# Fitting a helical minibinder to an ice-structuring protein

A site made largely of loops and a short stretch of helix poses a mixed chemical problem: a binder must cover exposed nonpolar groups without stranding the backbone and charged side chains beside them. Here that site belongs to the type-2 ice-structuring protein of Hemitripterus americanus, and its partner is an 84-residue minibinder.

Target sequence: QRAPPNCPAGWQPLGDRCIYYETTAMTWALAETNCMKLGGHLASIHSQEEHSFIQTLNAGVVWIGGSACLQAGAWTWSDGTPMNFRSWCSTKPDDVLAACCMQMTAAADQCWDDLPCPASHKSVCAMTF

Starting binder: SMTKKEMDDYFFDIIAIVFRASKKFMKKQGKSEEEIKEYFQVIFKAVKKLGLLDKFIEFVKREKKEKFEPEIYNDMIKWLKEVQ

The predicted pose of the binder on its target:
Amino acid sequence: QRAPPNCPAGWQPLGDRCIYYETTAMTWALAETNCMKLGGHLASIHSQEEHSFIQTLNAGVVWIGGSACLQAGAWTWSDGTPMNFRSWCSTKPDDVLAACCMQMTAAADQCWDDLPCPASHKSVCAMTF
Amino acid sequence: SMTKKEMDDYFFDIIAIVFRASKKFMKKQGKSEEEIKEYFQVIFKAVKKLGLLDKFIEFVKREKKEKFEPEIYNDMIKWLKEVQ
């Protein structure tokens, strides 16, 4: 059940979640910590509908909540929700240990890629009520 | 369904593992130790502002001392304590 529409100022409703586009470029770890300070996590994505909504907020590269830094190939969301939807770019993830953080790319469909976590990008936060 | 402690520990584990991966990457890119330290201390100060730094230090000591390379563990603890 859902969701009350009362997202904080600057956040936008999406189902039972509130979504915030953070325009300050940060590294992945700082972005996750920033999202937690704001009351959420880097966004998890669980459907094409959610993916498409996040695309309306930005046209470029953004950090989202996926990481595989614990074990190569074992992608998890920072908010602890299941990895039950995937939108990887063709041939991705192709990763070695050092490129274990997930971004939406600037491609037209904003498919996902794995990148080195210290790279600085804008990000998307989400919280669930 | 996770408790607050479980959620905190999950967050700490992610940050610690990202620290290890990021430090290795930055060293391969030729970053100086000072550049790497400053990068991480910004993150650690943000964890401190959440009120979680002391818990994070205890988590790292408990969970990572035996699992991380000694150099990485020692730097992490040292740089965390400098922010404390």

Every structure and binding outcome below is computed, not measured. Each candidate is built on and compared with the reference, the best design so far. All mutations are in the binder, and target residues are always marked as such.

## The loop near target Ser78 and the patch near target Trp28

Provided asparagine stands in place of Tyr10 and phenylalanine in place of Tyr39, the binder's predicted hold stays about the same. On helix 1, Asn10 gives up the ring's packing and hydrogen-bonds to the backbone of target Ser78 instead of target Trp77. On helix 2, Phe39 still meets target Thr27 and Pro118, suggesting that its hydroxyl is dispensable. The starting design remains the reference.

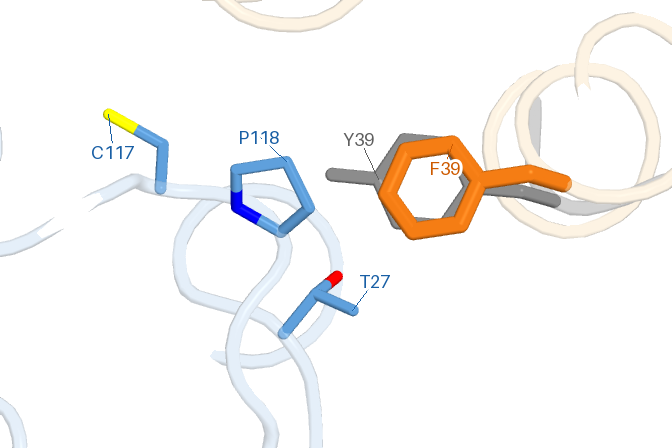
Phenylalanine (orange) in place of Tyr39 (gray), with target Thr27, Cys117 and Pro118 (blue). Throughout, dashed lines are the polar contacts of just the one model drawn; some don't hold up in repeat predictions, and the text doesn't count them.

Tyrosine in place of Val18, arginine in place of Ser22 and leucine in place of Ala46 make for a far worse predicted binder. In the reference, Val18 nestles against target Trp28, Cys69 and Cys117, Ser22 meets target Pro118, and Ala46 meets target Thr33. All three replacements are larger, so crowding is plausible, but the candidate cannot be placed reliably.

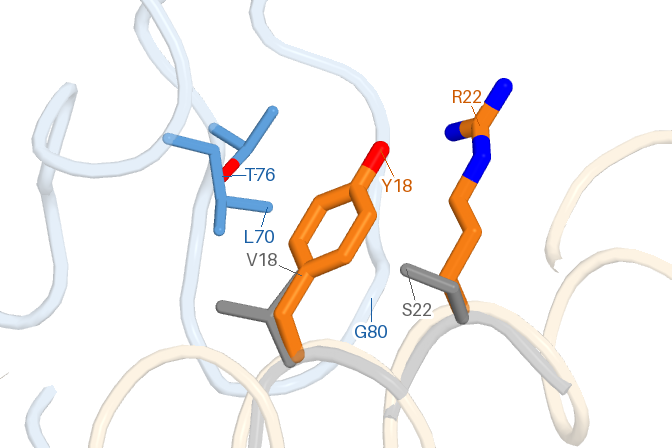
Tyrosine in place of Val18 and arginine in place of Ser22, with the old binder overlaid on the new pose near target Leu70, Thr76 and Gly80.

If valine goes in place of Tyr10 and alanine in place of Val47, binding is expected to be far poorer. Valine cannot reproduce the tyrosine's hydrogen bond. Val47 only grazes target Thr33, so its loss might instead unsettle the binder's fold. No dependable complex emerges to separate these possibilities.

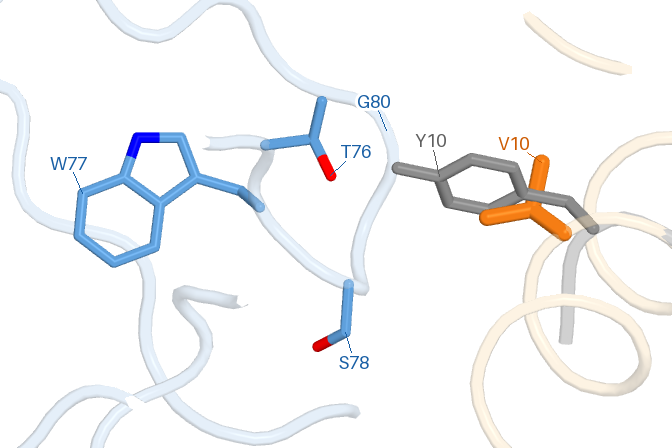
Valine in place of Tyr10, beside target Thr76, Trp77, Ser78 and Gly80.

For valine in place of Ile14, leucine in place of Val18 and leucine in place of Val42, the model gives impaired binding. Val14 keeps target Trp28 but trades target Ser78 for target Cys69 and Leu70. Leu18 loses target Trp28, Leu42 scarcely reaches target Leu30, and Tyr10 changes hydrogen-bond partners. Preserving hydrophobicity apparently does not preserve fit.

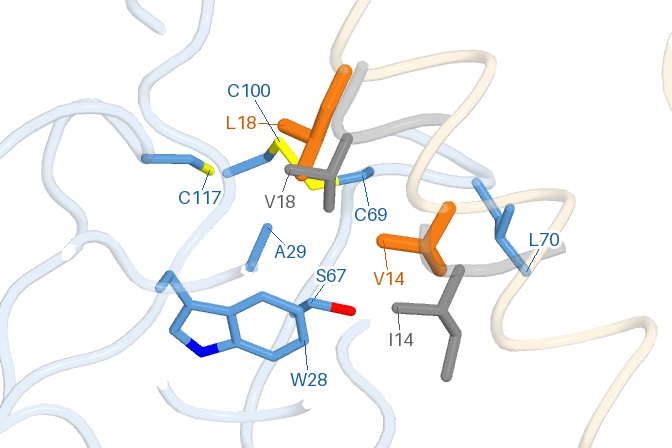
Leucine in place of Val18 and valine in place of Ile14, among target Trp28, Cys69, Leu70 and Cys117.

With tryptophan in place of Val18 and serine in place of Ile43, the predicted hold loosens greatly, leaving the binding geometry uncertain. An indole may be too large for the valine's space, while serine removes most of the hydrocarbon that rests on target Ala29 and Leu30.

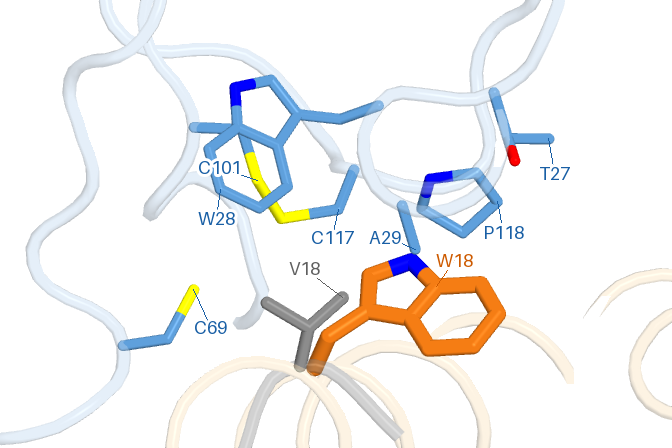
Tryptophan in place of Val18, near target Trp28, Cys69 and Cys117.

Threonine in place of Met7, leucine in place of Phe11 and threonine in place of Ile14 make for a much worse modelled binder. The original side chains run along helix 1, covering target Asp79, the helix around target Thr33, and target Trp28, respectively. Shrinking them together probably sacrifices buried surface, although the new contacts cannot be assigned.

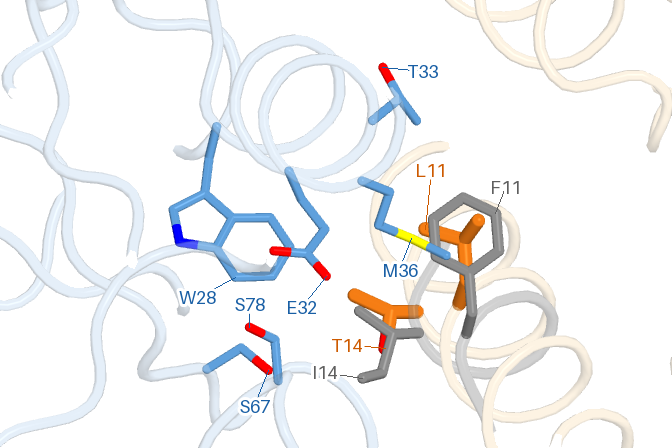
Leucine in place of Phe11 and threonine in place of Ile14, facing target Trp28, Glu32, Thr33 and Met36.

If the binder carries tryptophan in place of Ile15, valine in place of Ile17 and arginine in place of Val18, predicted binding is far poorer. In the reference, Ile15 touches target Ala29, and Ile17 lies over target Cys69 and Leu70. Added bulk and charge may suit this nonpolar region badly, but there is no trustworthy arrangement to inspect.

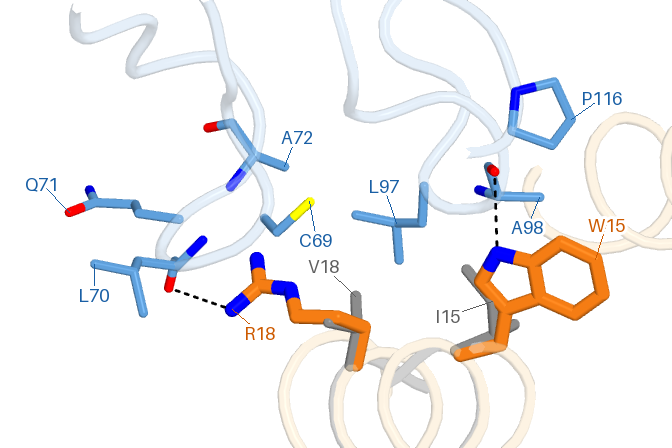
Arginine in place of Val18 and tryptophan in place of Ile15, with the old binder overlaid on the new pose near target Cys69, Leu70 and Leu97.

## The target's prolines and the margins of the site

For glutamate in place of Arg20, alanine in place of Ser22 and tyrosine in place of Phe25, the model returns weaker binding. Position 20 has no stable partner either way, Ala22 keeps target Pro118, and Tyr25 keeps target Ala98, Pro116 and Pro118. These contacts do not explain the decline, though elsewhere Ile43 loses target Leu30 and Leu50 loses target Met36.

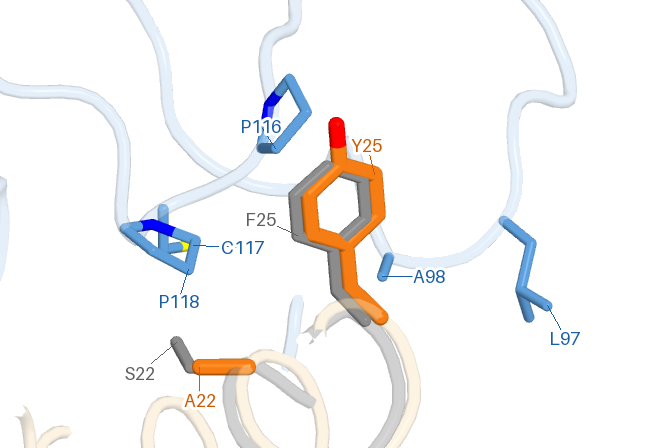
Tyrosine in place of Phe25 and alanine in place of Ser22, beside target Ala98, Pro116 and Pro118.

Provided glutamine stands in place of Tyr10 and tryptophan in place of Phe25, the predicted hold tightens greatly. Gln10 exchanges the tyrosine's contacts for a hydrogen bond to the backbone of target Ser78. Trp25 keeps the phenylalanine's partners, and its broader ring may cover the target prolines more fully. Neither mutation is tested alone, and both enter the new reference.

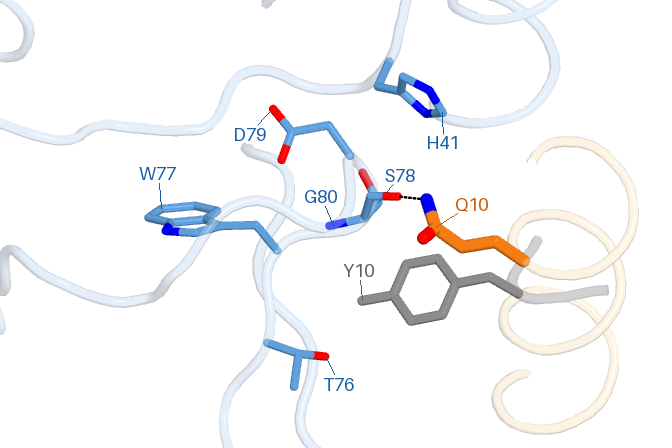
Glutamine in place of Tyr10, near target Trp77, Ser78 and Gly80.

Tyrosine in place of Gln10, tyrosine in place of Lys23 and aspartate in place of Val42 make for a better predicted binder. Tyr10 recovers its bond to the backbone of target Trp77 and its packing against target Ser78 and Gly80, while Met7 gains contact with target Asp79. Position 23 remains unengaged, and Asp42 merely brushes target Leu30. Fuller coverage of the loop may help, and all three mutations carry forward.

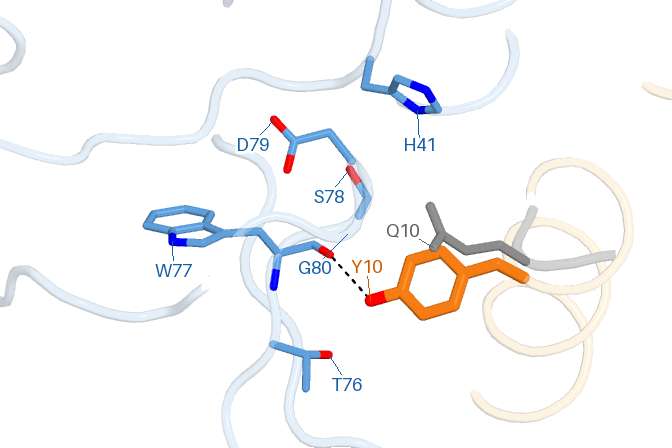
Tyrosine in place of Gln10, near target Trp77, Ser78, Asp79 and Gly80.

If asparagine goes in place of Val18, tyrosine in place of Trp25 and glutamate in place of Asp42, binding is expected to be poorer. Tyr25 retains its partners and Glu42 reaches target Leu30, but Asn18 loses target Trp28 and Cys69. A polar amide seems ill matched to that patch.

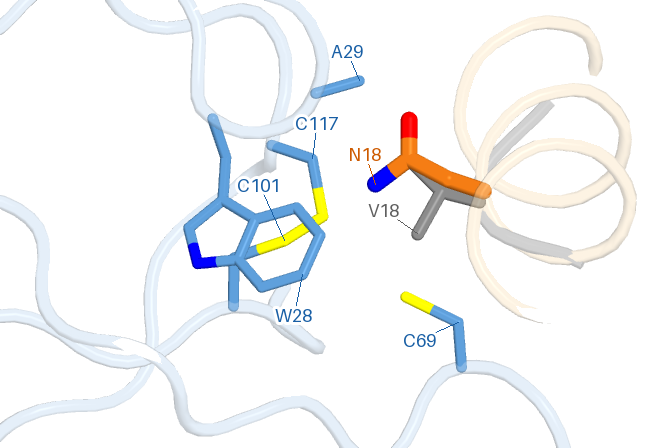
Asparagine in place of Val18, among target Trp28, Cys69 and Cys117.

For asparagine in place of Val18, leucine in place of Met26 and leucine in place of Met76, the model gives severely impaired binding. Asn18 again loses target Trp28 and Cys69, now touching target Ala29 and Cys117. Leu26 keeps target Pro118, and position 76, on helix 4, has no lasting target contact. The contacts do not clearly explain the steeper fall.

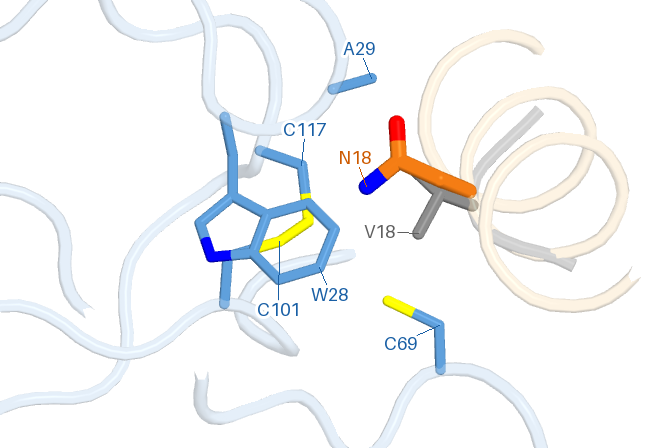
Asparagine in place of Val18, with target Trp28, Ala29, Cys69 and Cys117.

With glutamate in place of Met7, tyrosine in place of Trp25 and leucine in place of Ile77, the predicted hold is about unchanged. Glu7 lets go of target His41 and Asp79, Tyr25 covers the same residues as tryptophan, and position 77 stays unengaged. Neither Met7 nor the indole appears essential. The reference stands.

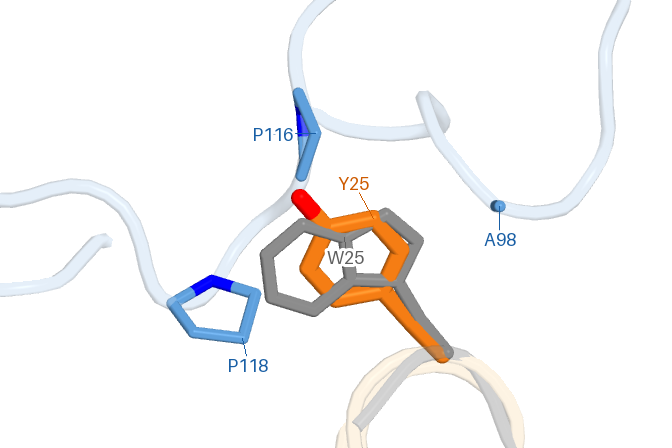
Tyrosine in place of Trp25, against target Ala98, Pro116 and Pro118.

## Target Leu70 and the target helix

Tryptophan in place of Ile17, leucine in place of Val18 and valine in place of Ala46 make for a far worse predicted binder, with no reliable placement. Each enlarges a side chain already touching the target, at target Leu70, Trp28 and Thr33 respectively, so the surfaces may no longer close together.

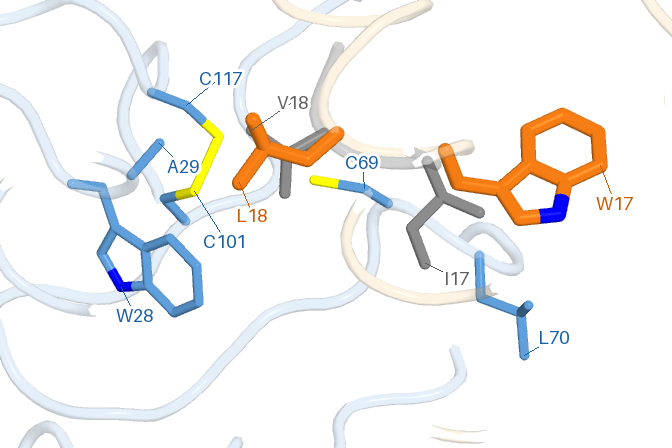
Leucine in place of Val18 and tryptophan in place of Ile17, near target Trp28, Cys69 and Leu70.

If the binder has threonine in place of Met7, histidine in place of Phe11 and histidine in place of Tyr39, binding is expected to be much poorer. Thr7 disengages, while His39 keeps target Thr27 and Pro118. His11 retains target Met36 but loses target Glu32 and Thr33, suggesting that a smaller, more polar ring covers this helix less well.

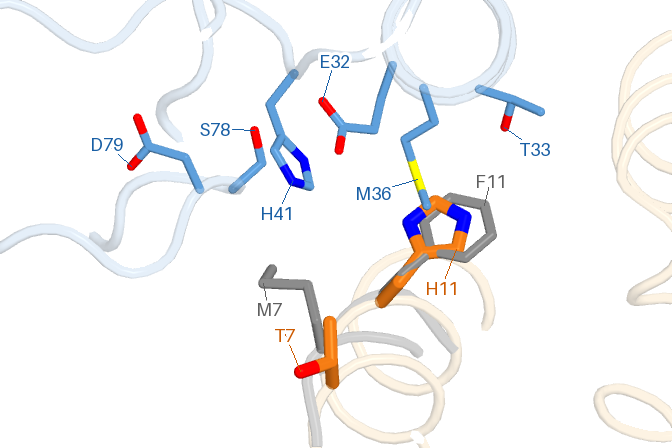
Histidine in place of Phe11 and threonine in place of Met7, with target Glu32, Thr33, Met36 and Asp79.

For serine in place of Ile17, tyrosine in place of Trp25 and glutamate in place of Lys49, the model gives improved binding. Ser17 and Tyr25 keep their predecessors' partners, and Asp13 gains target Leu70. Whereas Lys49 has no steady partner, Glu49 on helix 2 forms a salt bridge with target Lys37. Charge pairing is a plausible cause, though it is not isolated. This candidate becomes the reference.

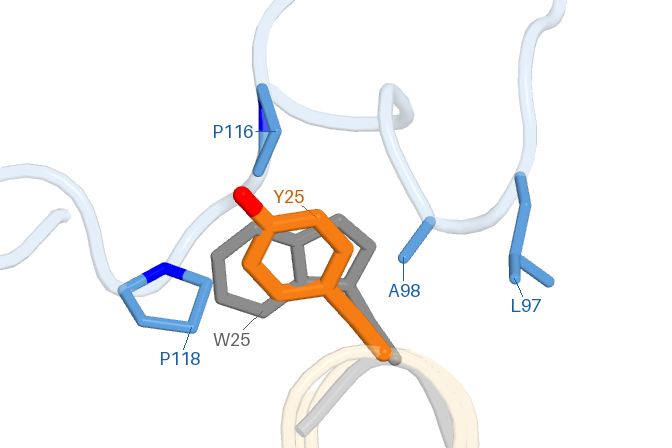
Tyrosine in place of Trp25, beside target Leu97, Ala98, Pro116 and Pro118.

Provided serine stands in place of Tyr10 and tyrosine in place of Ser17, the predicted hold remains comparable. Ser10 gives up the loop packing and the hydrogen bonds to target Thr76 and Trp77. Tyr17 still meets target Cys69 and Leu70, and its larger surface may compensate, as may a new contact between Lys24 and target Leu97. The reference is retained.

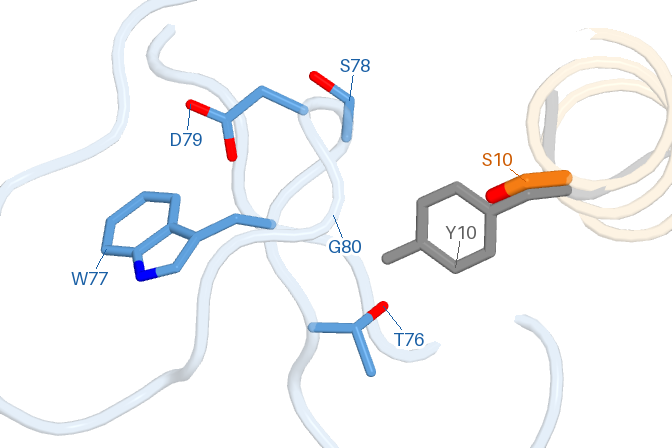
Serine in place of Tyr10, near target Thr76, Trp77, Ser78 and Gly80.

## The whole interface

The best design overall is predicted to bind far better than the start. It has serine in place of Ile17, tyrosine in place of Lys23, tyrosine in place of Phe25, aspartate in place of Val42 and glutamate in place of Lys49.

Final binder: SMTKKEMDDYFFDIIASVFRASYKYMKKQGKSEEEIKEYFQDIFKAVKELGLLDKFIEFVKREKKEKFEPEIYNDMIKWLKEVQ

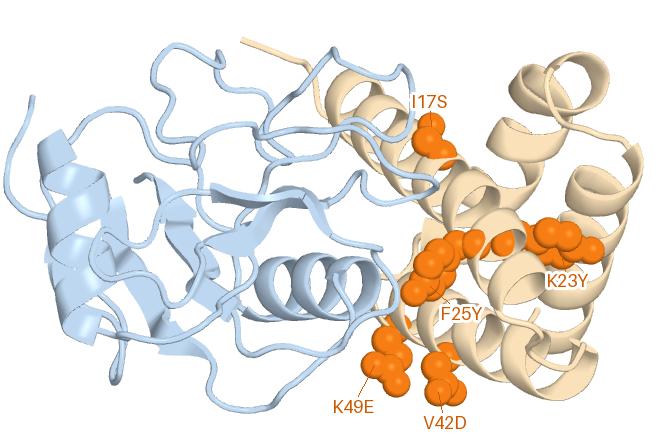
The final complex, with the target pale blue, the binder pale orange and side chains that differ from the start as orange spheres.

The predictions favor a closely fitted nonpolar center: Phe11 against the target helix, Ile14 and compact Val18 against target Trp28, and Ile43 over target Ala29 and Leu30. Around it, they favor tyrosine or tryptophan at binder position 25 over the target prolines, and glutamate at position 49 opposite target Lys37. Tyr10 suits the loop around target Ser78 but can yield to polar side chains, while position 17 accepts isoleucine, serine or tyrosine.

Because the mutations come in groups, each preference is an inference. The changes to avoid are those that recur with poorer predicted binding: replacing Phe11 with a smaller side chain, enlarging Ala46 and, most consistently, putting anything bulkier or more polar in place of Val18.